Q: The target is a bacterial ammonia monooxygenase, possibly just one domain, and the binder is a nanobody. How does the starting design sit?

Target: MSGFTRLSAVLEDADGKLFFGCPGCNMLHGLNVLNGLKPDWTWNGDAEKPKFSPSVLVTYRWGPEQAEVRCHSFAREGRIEFFSDCTHALAGKTVDLPSVEDY

Starting binder: DVQLVESGGGLVQAGGSLRLSCAASGFTRLAFGMYWGRQAPGKGREWVSGIMVRTGATYYADSVKGRFTISRDNAKNTLYLQMNNLKPEDTALYYCARLDAGVPPVEYWGQGTQVTVSS

Computed backbone of the complex, before any changes:
Amino acid sequence: MSGFTRLSAVLEDADGKLFFGCPGCNMLHGLNVLNGLKPDWTWNGDAEKPKFSPSVLVTYRWGPEQAEVRCHSFAREGRIEFFSDCTHALAGKTVDLPSVEDY
Amino acid sequence: DVQLVESGGGLVQAGGSLRLSCAASGFTRLAFGMYWGRQAPGKGREWVSGIMVRTGATYYADSVKGRFTISRDNAKNTLYLQMNNLKPEDTALYYCARLDAGVPPVEYWGQGTQVTVSS
């Protein structure tokens, strides 16, 4: 049984983190907001059009070559704004936040 | 509590096959990716094979391409590694690992299952 609480079509709460879908990475991003852990984010309290500060930077390595993956974004106004330093196809673009059910 | 438990290792003669399993429990969302690593005695860790959970895309180290097949059973939250045509150099402790969503992303590791390939 999963412990998710759906806050809106675009936002979930699990384990004191707030999760939204990232169409650039094809994964959820989970932010420490309500759990006292670092690094943490400030949330505007709006589940339908969430805004988080500061920006979101996700890096990890994958595969036998351990290639770096970078996703750098800003979520606000119900959209996700990708910075140009992303390694995925949505670098530099802004799109609507997707339904978390798609993830 | 989150857990990754590997099984299916053992002793096998060269040319043989084994199927490793990794059961994942205690996780609340689908992983971003899962993968197998291995560590032979006296050597560093090697990244062997991985799968991106959402897309199903698979990845293999050159040393295992054509012999190993990674797969995942979504309903059982279980990762598999089918290992065919095993060689003595495949002898290692095989770990499964899970890369979860987060900022930063979180990696979880199992304790591993031993594979020993005799000549």
């Amino acid at each position: 049984m999963s412990g998710f609480t759906r806050l809106s079509a675009v936002l979930e709460d699990a384990d004191g983190k707030l999760f939204f879908g990232c169409p650039g990475c094809n994964m959820l991003h989970g932010l420490n907001v309500l759990n006292g852990l670092k690094p943490d984010w400030t949330w505007n309290g709006d589940a339908e059009k969430p805004k988080f500060s500061p920006s979101v930077l996700v890096t990890y390595r994958w595969g036998p070559e351990q290639a770096e993956v970078r996703c750098h974004s800003f979520a606000r106004e119900g959209r996700i704004e990708f910075f140009s330093d992303c390694t995925h196809a949505l670098a530099g673009k802004t799109v609507d936040l997707p339904s978390v059910e798609d993830y | 509590d989150v857990q990754l438990v590997e099984s299916g290792g053992g002793l096998v003669q060269a040319g043989g096959s084994l199927r490793l399993s990794c059961a994942a429990s205690g996780f609340t969302r689908l992983a971003f990716g899962m993968y197998w690593g291995r560590q032979a005695p006296g050597k560093g860790r090697e990244w062997v094979s991985g799968i991106m959970v959402r897309t199903g895309a698979t990845y293999y180290a050159d040393s295992v391409k054509g012999r190993f097949t990674i797969s995942r059973d979504n309903a059982k939250n279980t990762l598999y590694l089918q290992m065919n045509n095993l060689k003595p150099e495949d002898t290692a402790l095989y770990y499964c690992a899970r890369l979860d969503a987060g900022v930063p992303p979180v990696e979880y590791w199992g304790q591993g299952t031993q594979v020993t390939v005799s000549s």

A: Numbering is sequential along each chain, and residues are the binder's unless marked as the target's. Tyr35, Trp47, Met52, Tyr59 and Leu99 surround target Trp62. In CDR1, Arg29 forms a salt bridge with target Glu12, and Phe32 lies against target Met27 and Tyr60. CDR2's Arg54 reaches target Asn26 and Tyr103, while CDR3's Val103 meets a patch including target Trp41 and Val58. All structures, gains, losses and ties here are computed, not measured.

Q: Assess whether G33F + G102S + P104F damages binding.

A: It does; predicted binding suffers badly. Gly33 in CDR1 grazed target Trp62, Gly102 in CDR3 brushed target Gly30 and nearby residues, and Pro104 had no lasting contact. The mutant has no reliable pose, leaving the cause open.

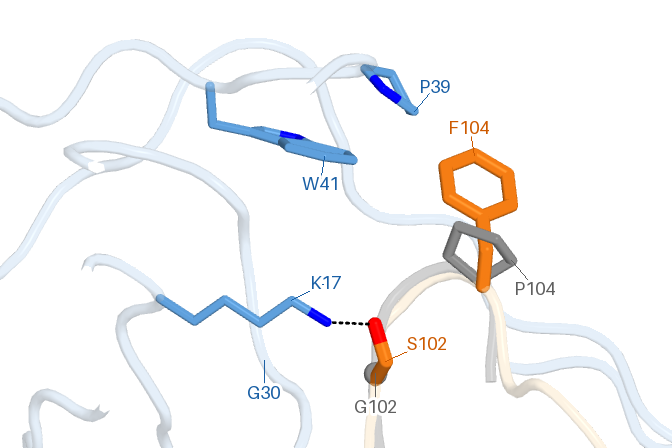
G102S and P104F near target Gly30, Pro39 and Trp41, with old side chains gray, new ones orange and target residues blue. In every panel, a dashed line is a polar contact in that particular model; the description keeps to bonds found in a majority of the models.

Q: Is the R54Y + A101V mutant going to bind worse?

A: Yes, worse, by prediction. Tyr54 keeps target Tyr103 but loses arginine's contact with target Asn26 and its hydrogen bond to the target Asp102 backbone, a plausible cost. In CDR3, position 101 trades target Leu28 for Met27 and Tyr60.

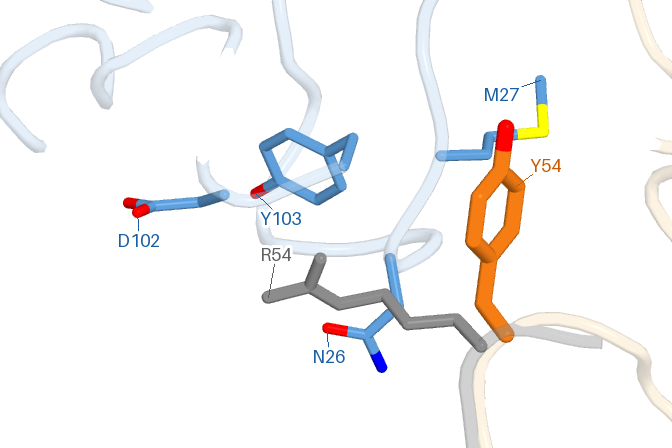
R54Y near target Asn26, Asp102 and Tyr103.

Q: Is A101K + V103Y likely to hurt the interaction?

A: Yes, it is expected to hurt greatly. Ala101 touched target Leu28, and Val103 lay against a largely hydrophobic patch. Added charge and bulk may fit poorly, though no dependable pose shows how.

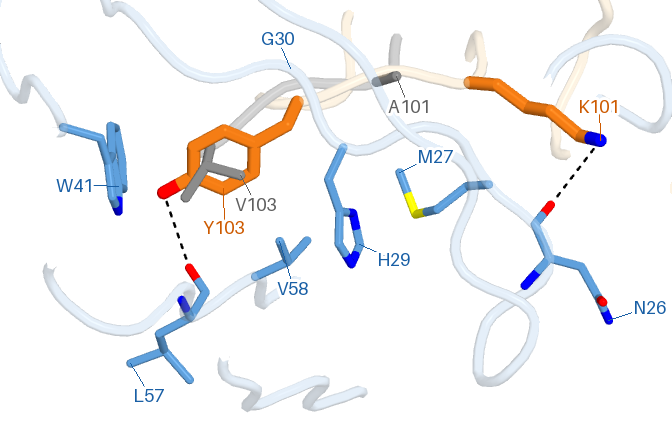
A101K and V103Y near target Met27, Trp41 and Val58.

Q: Assess whether T28K + G33V damages binding.

A: It does; modelled binding suffers. These CDR1 positions only skimmed the target, Thr28 at its Ser2 and Gly3, and Gly33 at its Trp62. The mutant's placement is uncertain, so contacts cannot explain the loss.

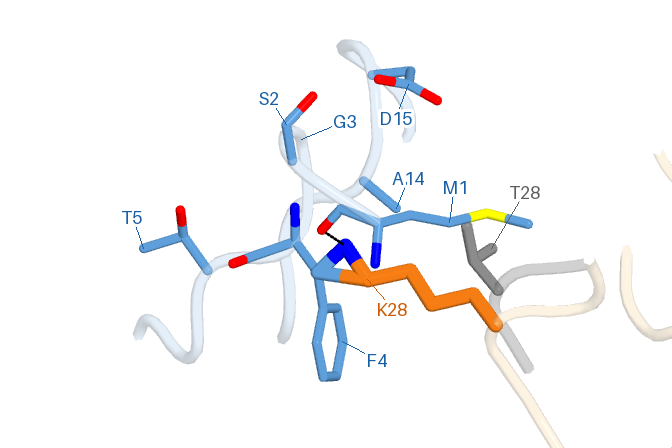
T28K near target Ser2, Gly3 and Phe4.

Q: Will F32Y + A101Y + V103L bind worse?

A: Yes, it is predicted to. Tyr32 adds a hydrogen bond to target Tyr60, and Tyr101 spreads across target Met27, Leu28 and His29. But Leu103 loses target His29 and valine's backbone hydrogen bond with target Gly30, which may outweigh those gains.

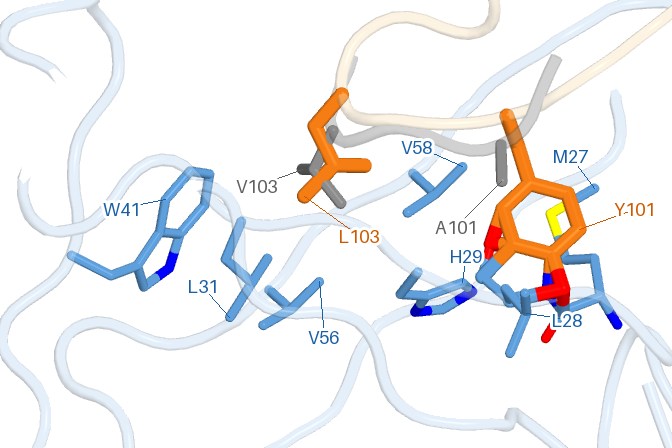
A101Y and V103L near target Leu28, His29 and Trp41.

Q: Is R54Y + L99D likely to hurt?

A: Yes, weaker binding is expected, with no trustworthy pose. Arg54 bonded to the target's backbone, and CDR3's Leu99 rested against target Tyr60 and Trp62, where burying a charged aspartate could be costly.

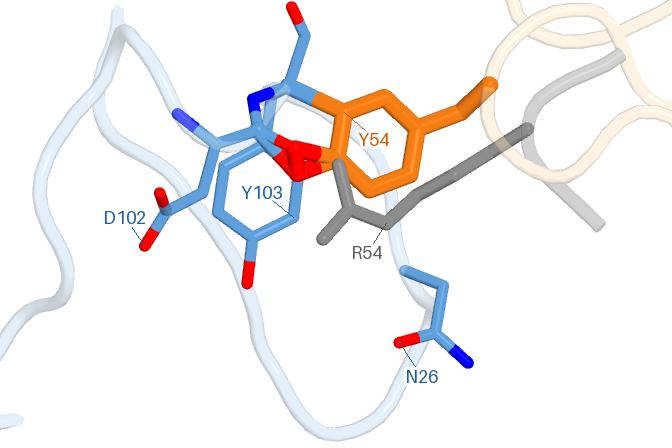
R54Y beside target Asn26, Asp102 and Tyr103.

Q: Assess whether R29Q + F32P + G50N damages binding.

A: It does; predicted binding falls sharply, and the pose is unresolved. Glutamine cannot keep the salt bridge to target Glu12, proline removes the ring against target Met27 and Tyr60, and asparagine enlarges a glycine beside target Trp62. Any could contribute.

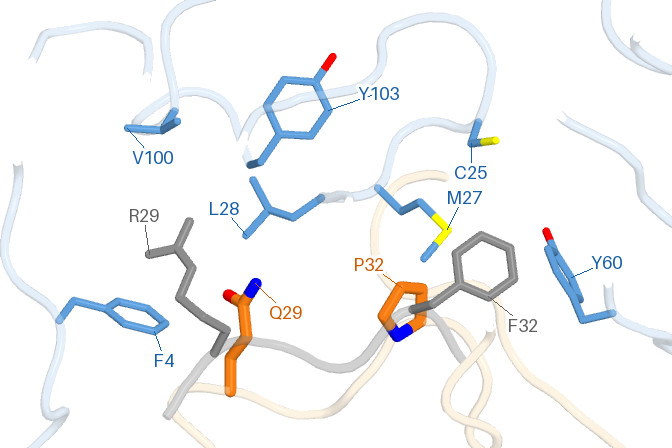
R29Q and F32P laid onto the earlier pose, near target Phe4, Met27 and Tyr60.

Q: Is I51F + A101V + V106Y going to bind worse?

A: Yes, worse in the model. Position 51 still only grazes target Trp62, and 106 makes no stable contact. Val101 leaves target Leu28 for Met27, Val58 and Tyr60, while Phe32 gains target Trp62. These contacts don't clearly explain the decline.

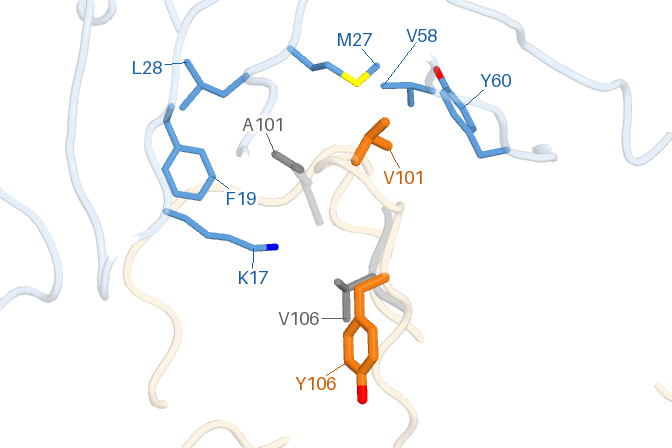
A101V and V106Y with target Met27, Val58 and Tyr60.

Q: Is R29F + L99M likely to hurt?

A: Yes, a large loss is predicted. Phenylalanine cannot pair with target Glu12, and flexible methionine may fit target Tyr60 and Trp62 less well than leucine. Without a reliable pose, both explanations are tentative.

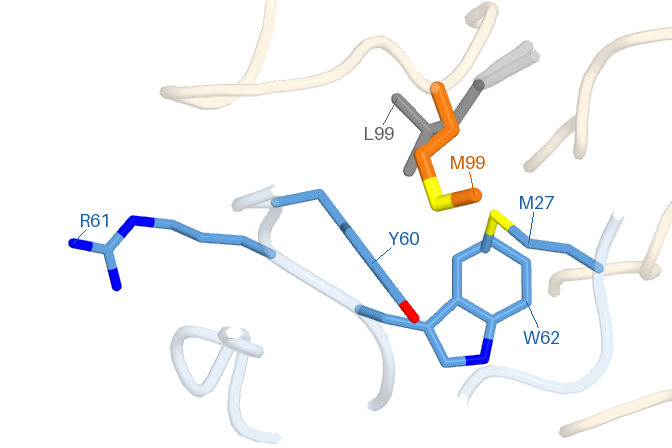
L99M near target Met27, Tyr60 and Trp62.

Q: Assess whether F32Q + G33L damages binding.

A: It doesn't; predicted binding improves. Where Gly33 hardly reached target Trp62, Leu33 contacts target Met27, Tyr60 and Trp62, plausibly filling a hydrophobic gap. Gln32 keeps target Met27, gives up Tyr60 and hydrogen-bonds to the target Leu28 backbone. The pose shifts, bringing Ala101 onto target Tyr60 and easing Met52 off target Trp62. This becomes the best design so far.

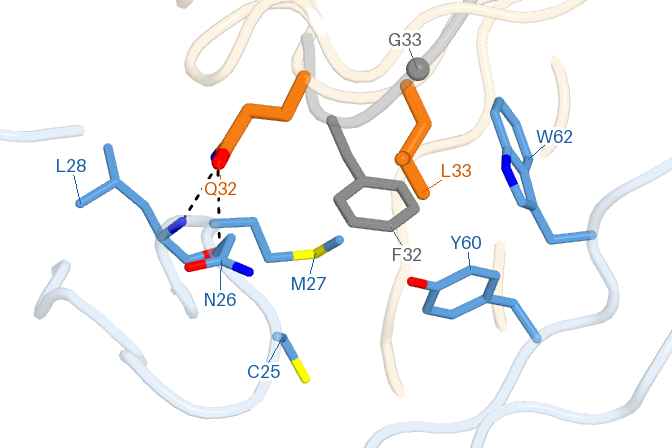
F32Q and G33L near target Met27, Leu28, Tyr60 and Trp62.

Q: Added to that design, will I51Y + V103W + P105H bind worse?

A: No, about equally, by prediction. Tyr51 stays marginal at target Trp62, Trp103 touches target Leu57 as valine did, and His105 loosens proline's contact with target Tyr60. The replacements are not kept.

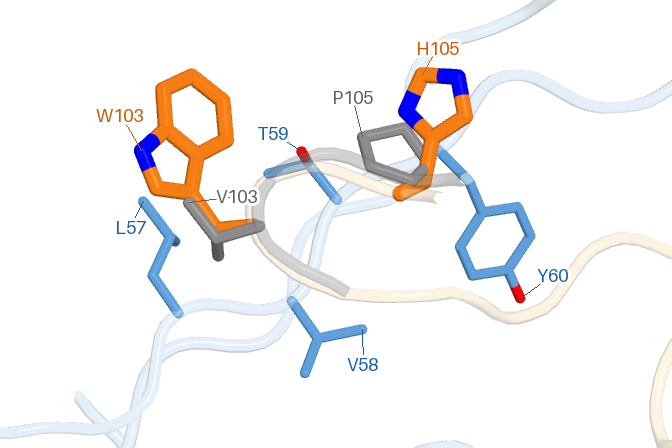
V103W and P105H near target Leu57, Thr59 and Tyr60.

Q: Is L33I + V103L likely to hurt?

A: Yes, it is expected to hurt severely. Ile33 keeps leucine's partners, while Leu103 moves from target Leu57 to Trp41, Val56 and Val58. Tyr35 and Leu99 both lose target Trp62, although Met52 regains it, suggesting that small shape changes can unsettle this cluster.

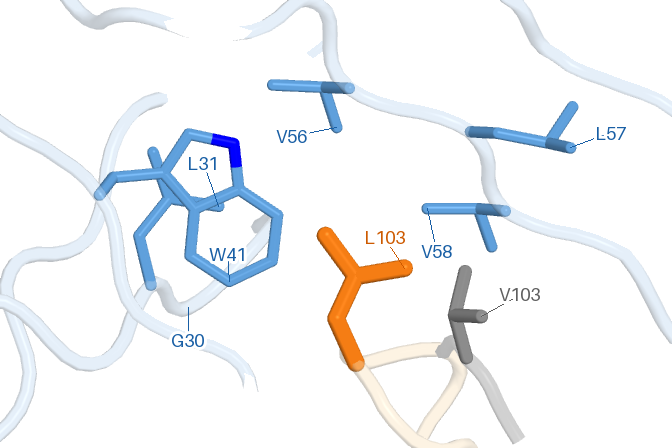
V103L near target Trp41, Val56, Leu57 and Val58.

Q: Assess whether L33Y + I51W damages binding.

A: It does; computed binding suffers heavily, and no clear pose emerges. Tyrosine may be too large for leucine's place among target Met27, Tyr60 and Trp62, but tryptophan also adds bulk where Ile51 scarcely met the target.

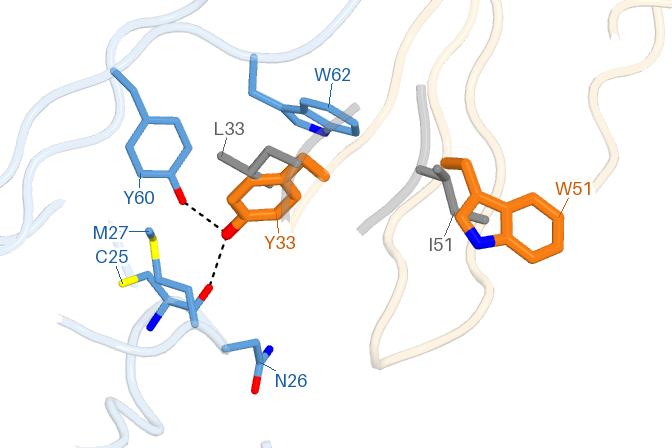
L33Y and I51W near target Met27, Tyr60 and Trp62.

Q: Is M52N + R54N + T55S going to bind worse?

A: No, better, according to the model. Met52 only brushed target Tyr60 and Trp62, whereas Asn52 hydrogen-bonds to the target Cys25 backbone. Position 54 swaps backbone bonds at target Glu101 and Tyr103 for one at target Asn26, which Ser55 touches as threonine did. Short polar side chains seem to suit this loop's backbone. All three carry forward.

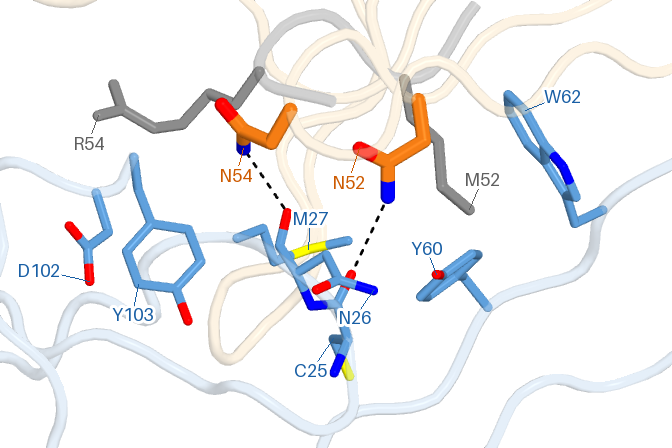
M52N and R54N near target Cys25, Asn26 and Tyr103.

Q: Is T28S + Q32F likely to hurt?

A: No, it is predicted to help. The restored Phe32 loses glutamine's backbone bond but keeps target Met27 and Leu28 and adds target Tyr103, surroundings that plausibly favor a ring. Ser28 stays peripheral near target Ser2, and Asn52 takes over from Asn54 in bonding to target Asn26. This is now the best design so far.

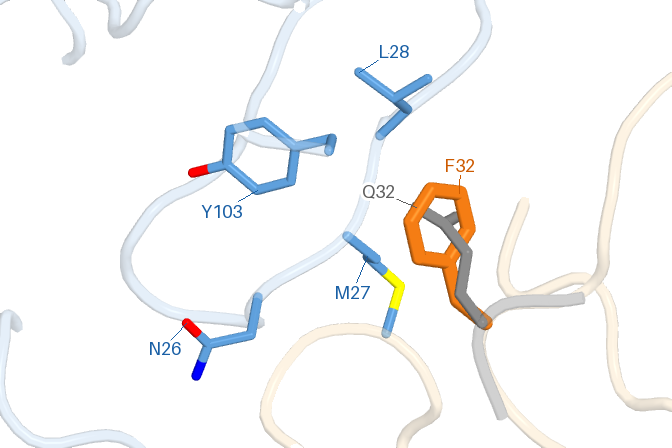
Q32F near target Met27, Leu28 and Tyr103.

Q: Assess whether Y35F + V106K damages binding.

A: It does; predicted binding drops steeply. Phe35 still meets target Trp62, and Lys106, like valine, has no steady partner. However, Phe32 trades target Leu28 and Tyr103 for Tyr60, and Leu33 loses target Met27. Either the missing hydroxyl or the new charge might disturb CDR1.

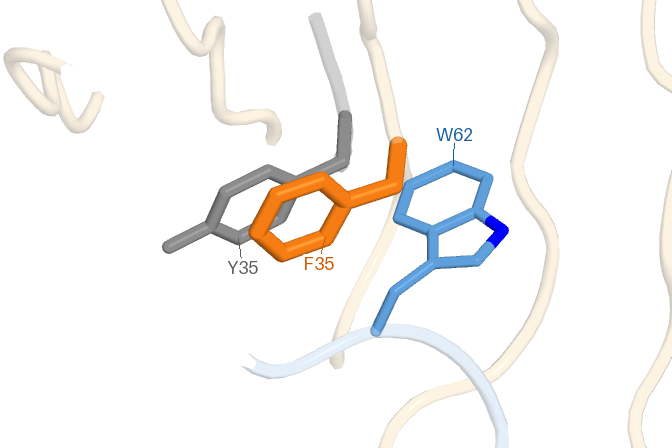
Y35F beside target Trp62.

Q: Will N54Y + S55N bind worse?

A: Yes, far worse in the prediction. Tyr54 adds target Met27, but position 55 lets go of target Asn26, Arg29 loses target Leu28, and Phe32 loses target Leu28 and Tyr103. The new ring may crowd CDR1.

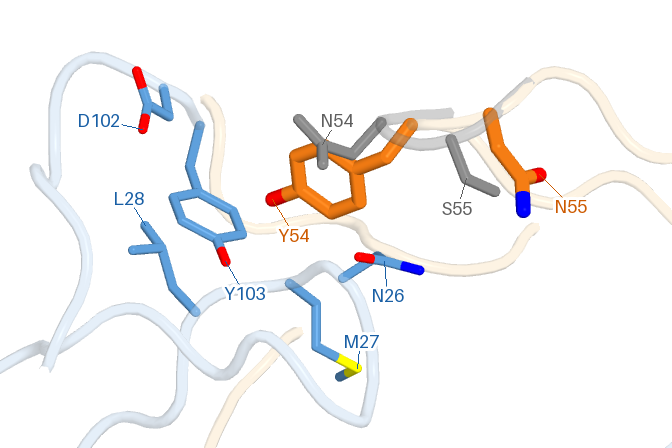
N54Y and S55N near target Asn26, Met27 and Tyr103.

Q: Is N52R + N54Y likely to hurt?

A: Yes, much weaker binding is expected. Arg52 keeps the backbone bond to target Asn26 but not Cys25. Tyr54 leaves target Asn26 for Phe4 and Leu28, and Ser55 loses target Asn26 too. Larger side chains seem to spoil CDR2's close fit.

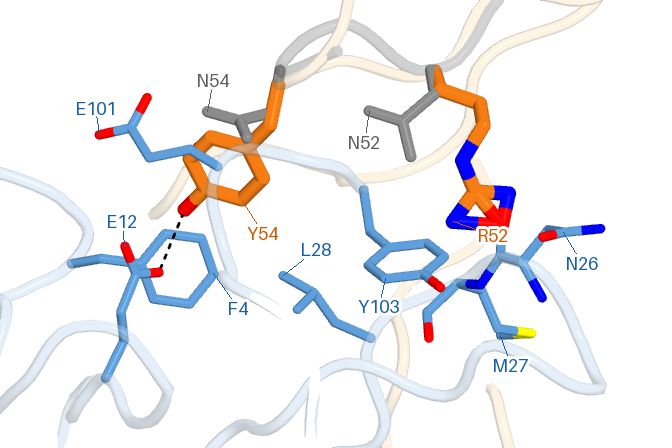
N52R and N54Y near target Phe4, Asn26 and Leu28, with the old binder laid onto the new pose.

Q: Which design is best overall?

A: The one carrying T28S + G33L + M52N + R54N + T55S, predicted to bind far better than the start, with a confidently modelled interface.

Final binder: DVQLVESGGGLVQAGGSLRLSCAASGFSRLAFLMYWGRQAPGKGREWVSGINVNSGATYYADSVKGRFTISRDNAKNTLYLQMNNLKPEDTALYYCARLDAGVPPVEYWGQGTQVTVSS

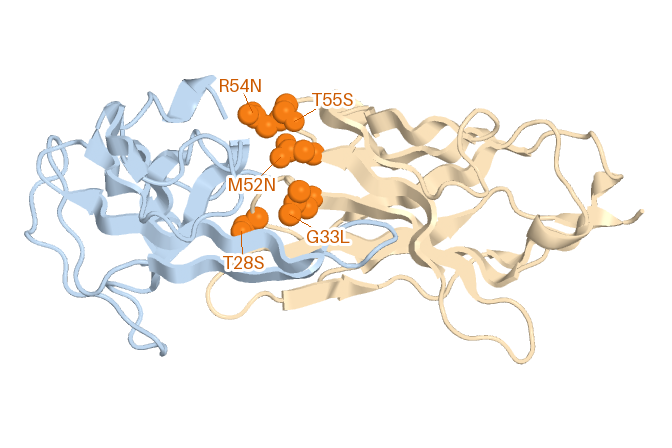
The final complex, with the target pale blue, the binder pale orange and side chains that differ from the start as orange spheres.

Q: What does this target want from a binder?

A: The predictions favor aromatic Tyr35, Trp47 and Tyr59 around target Trp62, with Leu33 spanning target Met27, Tyr60 and Trp62, and Phe32 against target Met27, Leu28 and Tyr103. They favor positive Arg29 opposite target Glu12, and small polar Asn52, Asn54 and Ser55 along target Cys25 and Asn26. In CDR3, nonpolar Leu99 and Ala101 cover target Tyr60, and Val103 meets target Trp41 and Val58.

They disfavor mutants with tyrosine at 54, aromatic or beta-branched residues at 33, larger residues at 101, or replacements of Arg29, Tyr35 or Leu99. Since replacements always come in groups, each single-position preference remains an inference.